# Reading a lectin–minibinder interface through its mutants

The target is a fucose-specific lectin from leotiomyceta, possibly a single domain of it.

Target sequence: MGWNQWALFRFSNKTYDDTLKLVFPNKGDHWGWPFADTQDSGTRNRITYDEIQDKEIGPQTSYAYGQTGKQNEWAGMEGTVDIWTKAAAGISGQKIARVYYSCPWSGKNQFTITDIASGWNVTHWGADYDGDALGSITIEEVGIRL

Starting minibinder: NLLEELIAKYGPENARFFAAVARLVEAVQRRKRRAAGEEGPETPAEAEEEEQAQGVIRRNKDPILQQVYREQMAKAEQ

A model of the two together, with the target as the first chain:
């Protein structure tokens, strides 16, 4: 088993009309630090949760961030991020999903999507539940036509 | 270092809690150095790390671990 507990999350907005944003509902429930879209989980590409929240993910685009535990800390990493639509003229933003992730130093990794809003499909692939790292995960957001 | 000492004494099962304690002790020490003019202003990264550590302490209800936290903070505040 390696000592590296990390994940890279790619949010792929497959809508034609919605801009999405990422919201951290409680940063105090996180463990670890976020990093920019690279394969590295070190400190050289560190960003802040506020920088992630400032990002707008336009239709047919994607955005990625990672999160990592600290080497030699034995504490893993953990977090929750909500996916929201951006408010637009006359329409309030809405939460469309809640993403929870955990990459413990010891034991199985966790990745779940809950609270998927009516009219949305939010799916994922690439989570490594048995690895040292949770790995690179794609999360796809699609509006369901009625 | 403090994390290694706590792991050695209590085992690794609560390593995140002990990492949080160590982080908060270091935050106290950094504030003392800042008051003495020996450290720069708090960075956003340091603030995020302190917030995470406080959350871990607040959420853990084990009285033995809470006593460890209180003892280490009292020592650091001296």
């Amino acid at each position: 088993m390696g000592w590296n507990q990390w994940a890279l999350f790619r949010f792929s907005n497959k809508t034609y009309d919605d801009t999405l944003k990422l919201v951290f509902p409680n940063k105090g429930d996180h463990w670890g630090w976020p990093f920019a879209d690279t394969q590295d989980s070190g400190t050289r590409n560190r960003i802040t949760y506020d920088e992630i929240q400032d990002k707008e993910i336009g239709p047919q685009t994607s955005y990625a961030y990672g999160q990592t535990g600290k080497q030699n800390e034995w504490a893993g990493m953990e977090g929750t991020v909500d996916i929201w639509t951006k408010a637009a003229a006359g329409i309030s933003g809405q939460k469309i999903a809640r993403v929870y992730y955990s990459c413990p130093w010891s034991g199985k990794n966790q990745f779940t999507i809950t609270d998927i809003a009516s009219g949305w499909n939010v799916t994922h692939w690439g989570a490594d539940y048995d690895g040292d790292a949770l790995g690179s995960i794609t999360i796809e957001e699609v509006g369901i036509r009625l | 270092n403090l994390l290694e000492e706590l792991i050695a004494k209590y085992g690794p099962e609560n390593a995140r809690f002990f990492a949080a304690v160590a982080r908060l002790v270091e935050a106290v020490q950094r504030r003392k150095r800042r008051a003495a003019g020996e450290e720069g202003p708090e960075t956003p990264a340091e603030a995020e790390e302190e917030e995470q550590a406080q959350g871990v302490i607040r959420r853990n209800k084990d009285p033995i671990l809470q006593q460890v936290y209180r003892e280490q903070m009292a020592k650091a505040e001296q």

All structures and effects on binding described here are computed predictions, not laboratory measurements.

## 1. A15→F and E48→N

Binder A15, in helix 2, rests against target W74. Binder E48, in helix 3, lies along target T48 and Y49 and hydrogen-bonds to the Y49 backbone. Together, the mutations bring a large predicted loss, so the starting design remains the incumbent. No reliable complex emerges. Phenylalanine may crowd W74, or the shorter asparagine may miss the backbone.

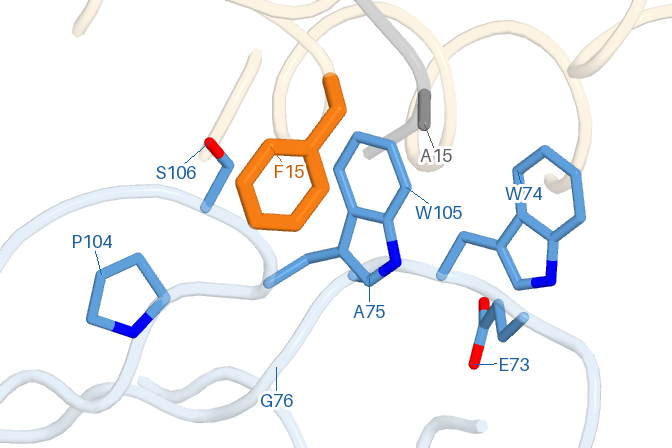
Binder A15→F near target E73, W74 and A75, with the old side chain gray, the new one orange and target residues blue. These views use one predicted model apiece and draw its polar contacts as dashes; only those that persist from model to model count as bonds in the text.

## 2. E51→I

Binder E51, in helix 3, touches target G28. Isoleucine here is expected to enhance affinity greatly, and this mutant becomes the incumbent. I51 leans on target K27, and binder Q52 gains a hydrogen bond to target Y49. A hydrophobic side chain probably suits the lysine's hydrocarbon stem.

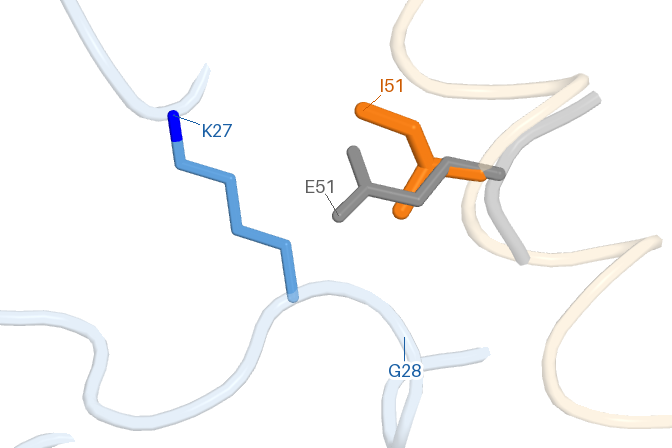
Binder E51→I beside target K27 and G28.

## 3. A19→S and I51→E

Binder A19, in helix 2, sits against target W31 and E73, while I51 meets target K27. Predicted affinity falls sharply, and neither mutation is kept. S19 touches only W31. E51 still reaches K27, but binder Q52 loses its bond to target Y49. Undoing the previous gain probably contributes, leaving serine's share uncertain.

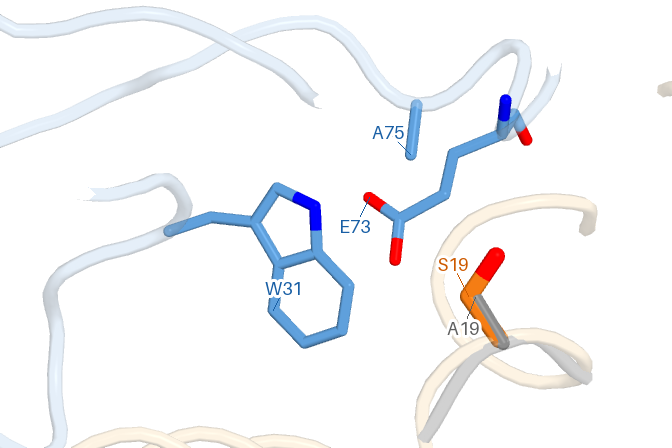
Binder A19→S among target W31, E73 and A75.

## 4. V56→R

Binder V56, in helix 3, contacts target W31. The mutant is expected to reduce affinity severely, so valine stays. The binder finds no dependable placement, perhaps because a long, charged side chain cannot fit where a compact one met the tryptophan.

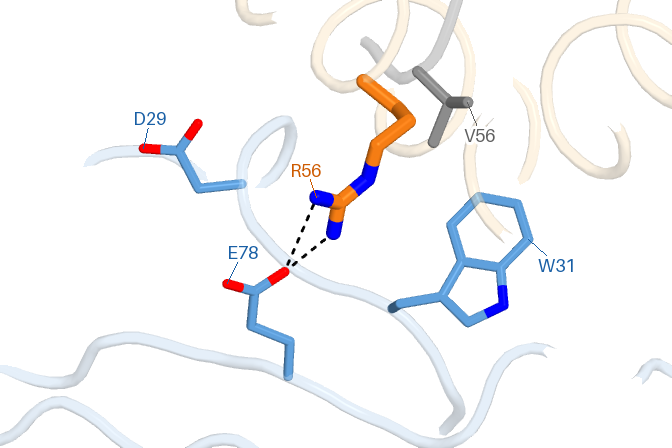
Binder V56→R near target D29, W31 and E78.

## 5. A19→K

Binder A19 touches target W31 and E73, a possible charge partner for lysine. The result is a large predicted loss, and the incumbent stands. With no trustworthy complex to inspect, one can only infer that the space is too tight for lysine.

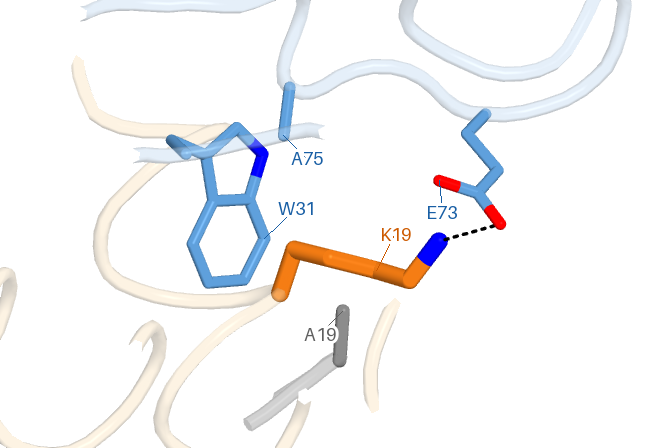
Binder A19→K with target W31, E73 and A75.

## 6. R16→W

Binder R16, in helix 2, lies against target W31 and A75, hydrogen-bonds to the A75 backbone and forms a salt bridge with target E78. Tryptophan is expected to reduce affinity greatly and is dropped. The docking becomes uncertain. A rigid, neutral ring probably cannot reproduce arginine's polar interactions.

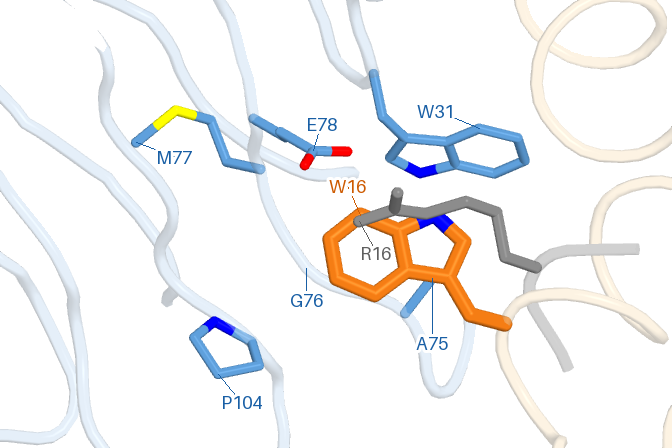
Binder R16→W near target W31, A75 and E78.

## 7. R16→Q

Glutamine now replaces the binder arginine that links target W31, A75 and E78. A large predicted loss follows, and R16 stays. Again there is no convincing binding arrangement. Glutamine is slim and can donate hydrogen bonds, so the position likely needs arginine's charge, its reach or both.

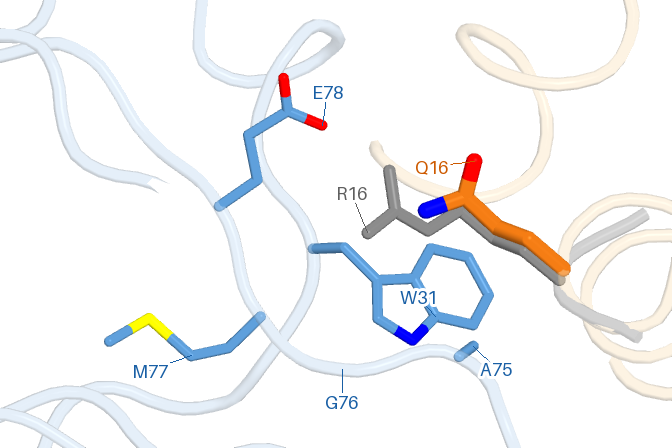
Binder R16→Q alongside target W31, A75 and E78.

## 8. V56→M

Binder V56, against target W31, becomes methionine. This gives a clear predicted loss, milder than with arginine, and is not kept. M56 only grazes target G28 and W31. Since both long replacements fare poorly, whether charged or neutral, size seems to matter.

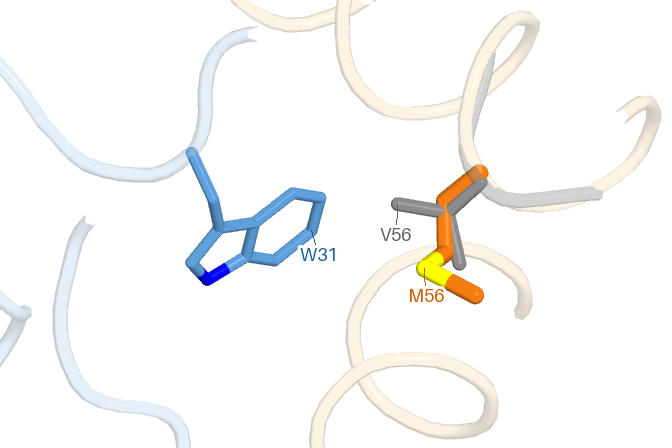
Binder V56→M next to target W31.

## 9. A45→L and V56→A

In helix 3, binder A45 only brushes target R46 and T48, while V56 meets target W31. The pair is expected to enhance affinity, and both mutations enter the incumbent. L45 settles against R46 and T48, and A56 retains the W31 contact. Binder E49 stops packing against R46 but keeps their salt bridge. Leucine may fill a gap, or alanine may ease crowding; this mutant cannot separate the two.

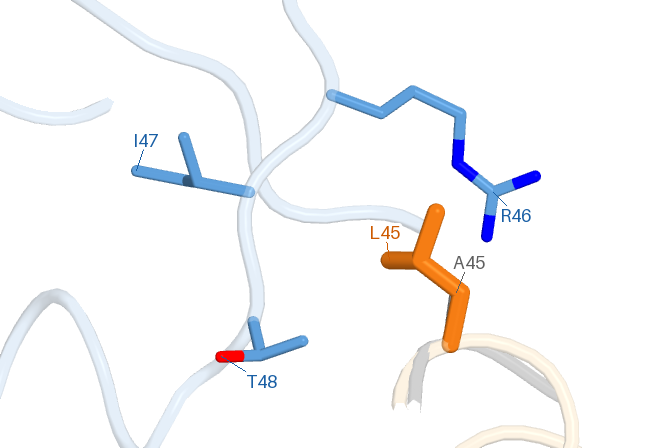
Binder A45→L facing target R46, I47 and T48.

## 10. I51→E

Binder I51, touching target K27, reverts to glutamate, this time alone. Predicted affinity clearly drops, so isoleucine stays. E51 still contacts K27, but binder E48 loses the salt bridge it makes with that lysine in the incumbent. As in mutant 2, hydrophobic contact appears to serve position 51 better than an opposite charge.

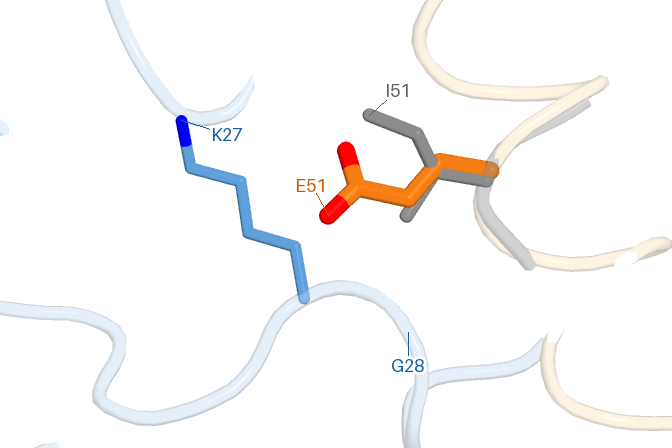
Binder I51→E beside target K27 and G28.

## 11. L3→I

Binder L3, in helix 1, lies against target E73 and W74. Predicted affinity is essentially unchanged, and the incumbent keeps leucine. I3 makes the same contacts, and binder E4 picks up one with W74. This spot seems to accept either branched shape.

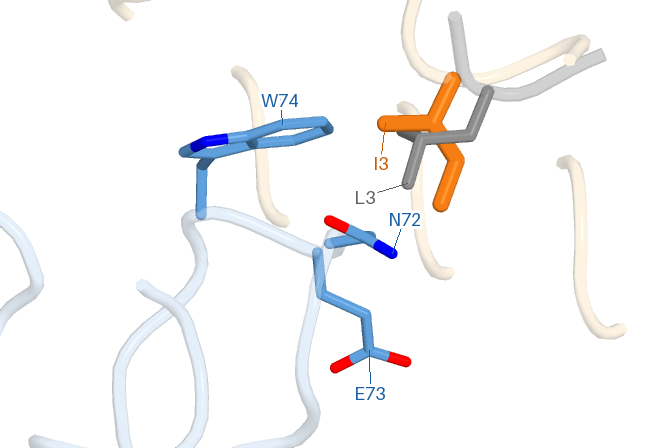
Binder L3→I near target N72, E73 and W74.

## 12. L45→D and E49→L

Binder L45 covers target R46 and T48, and binder E49 forms a salt bridge with R46. Moving the acid to position 45 and the leucine to 49 produces a large predicted loss; neither is kept. No credible complex forms. The hydrophobic contact and the charge pair probably depend on placement, though either mutation could be responsible.

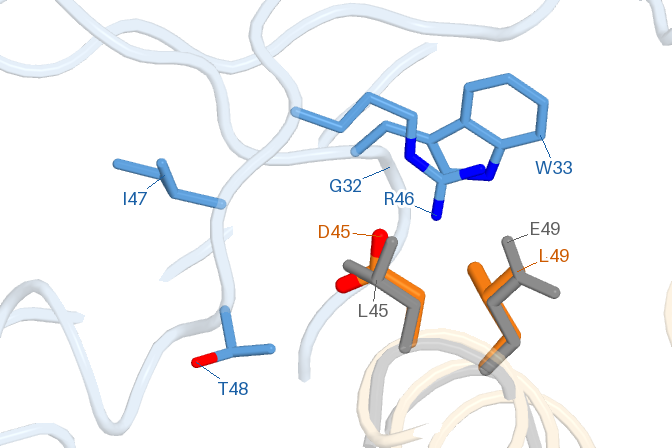
Binder L45→D and E49→L, laid onto the earlier design's pose, near target W33, R46 and T48.

## 13. A19→R, E49→Q and R59→F

Binder A19 touches target W31 and E73, and binder E49 pairs with target R46. Binder R59, in helix 3, hydrogen-bonds to the backbone of target G28 and forms a salt bridge with target D29. The combination is expected to reduce affinity drastically and is discarded. Its placement is unresolved. It removes two salt bridges and puts a long side chain at position 19, any of which might explain the loss.

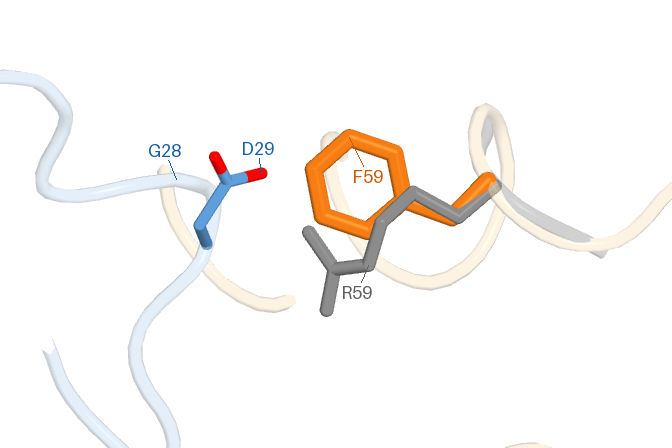
Binder R59→F, laid onto the earlier design's pose, beside target G28 and D29.

## 14. E4→R, P12→Y and L45→F

Binder E4, in helix 1, and P12, in a loop, have no persistent target contacts in the incumbent. Binder L45 touches target R46 and T48. A clear predicted gain carries all three mutations forward. R4 stays clear of the target, Y12 reaches target W74, and F45 adds target I47 to the leucine's contacts. Binder E48 loses its salt bridge with target K27 and its bond to the target D50 backbone, but also escapes D50's like charge. The added aromatic surface plausibly helps, although no mutation is isolated.

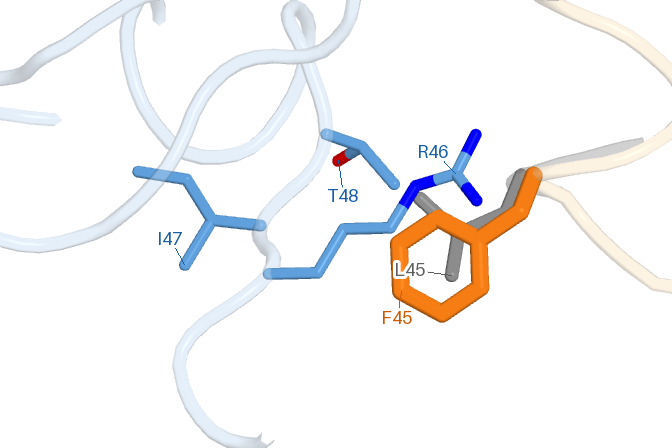
Binder L45→F against target R46, I47 and T48.

## 15. R4→Y

Binder R4 has no lasting partner on the target. Tyrosine leaves predicted affinity about level, so R4 remains. Y4 does touch target W74, and the contacts do not explain why this brings no benefit.

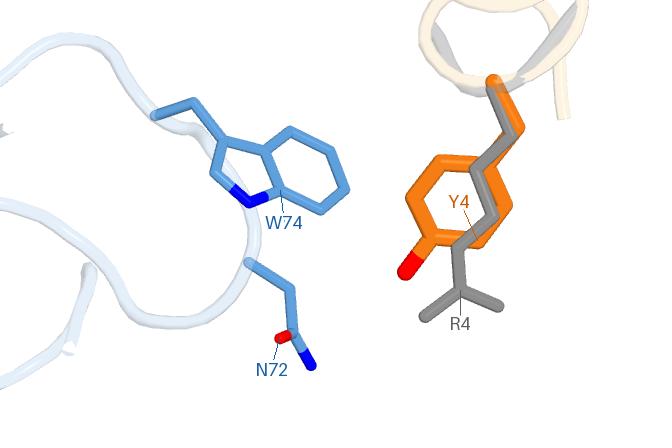
Binder R4→Y near target N72 and W74.

## 16. R16→Y and Q52→Y

Binder R16 engages target W31, A75 and E78. Binder Q52, in helix 3, lies against target H30 and W31 and hydrogen-bonds to target Y49 and the G32 backbone. The two tyrosines bring a large predicted loss, and the incumbent holds.

Y16 still touches W31 and A75, but loses the A75 backbone bond and trades the E78 salt bridge for a hydrogen bond. Y52 packs more broadly and keeps the G32 bond, yet loses the one to Y49. Binder E48 regains its interactions with target K27 and D50. Losing R16 is a likely cause, given mutants 6 and 7, but Y52 may contribute.

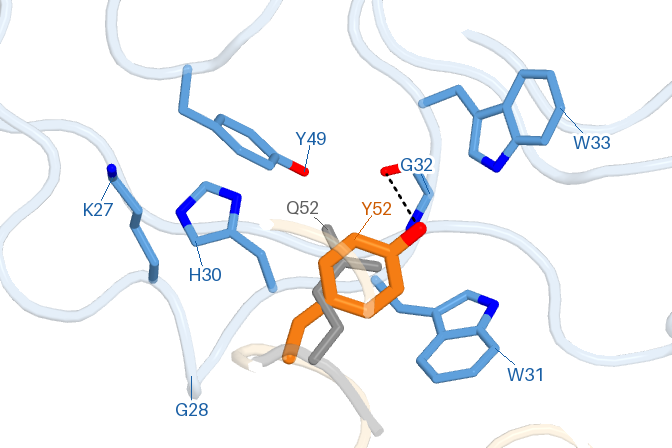
Binder Q52→Y among target H30, W31, G32 and Y49.

## The resulting design

Mutant 14 is the best overall, with a confidently modelled interface and a large predicted gain over the start. It carries E4→R, P12→Y, L45→F (originally alanine), E51→I and V56→A.

Final sequence: NLLRELIAKYGYENARFFAAVARLVEAVQRRKRRAAGEEGPETPFEAEEEIQAQGAIRRNKDPILQQVYREQMAKAEQ

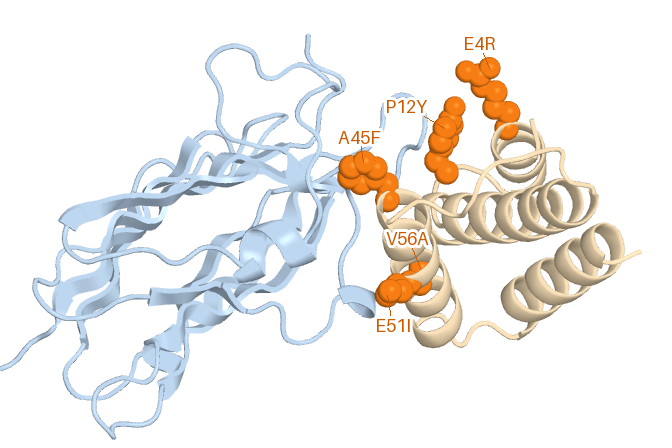
The whole final complex, with the target pale blue, the binder pale orange and side chains that differ from the start as orange spheres.

## What this target wants

The predictions favor a binder built around two target loop tryptophans. W31 is met by binder R16, A19, A20, R23, Q52 and A56, and W74 by binder L3, I7, Y12 and A15. Positions 19 and 56 appear to need small side chains, and position 3 accepts leucine or isoleucine.

Among the polar contacts, binder R16 has the strongest support, pairing with target E78 and the A75 backbone. The modelled interface also uses salt bridges from binder R23, E49 and R59 to target E73, R46 and D29, respectively. Hydrogen bonds run from binder E48 to the target Y49 backbone and from binder Q52 to target G32 and Y49. None of these five binder residues was mutated alone.

The predictions also favor isoleucine at binder position 51, against target K27. Less certainly, they favor a large hydrophobic residue at 45, over target R46, I47 and T48, and tyrosine at 12.

They argue against replacing R16, putting long side chains at 19 or 56, and placing glutamate at 51. Bulk at 15 and an acid at 45 are also suspect, though each appeared only alongside another mutation.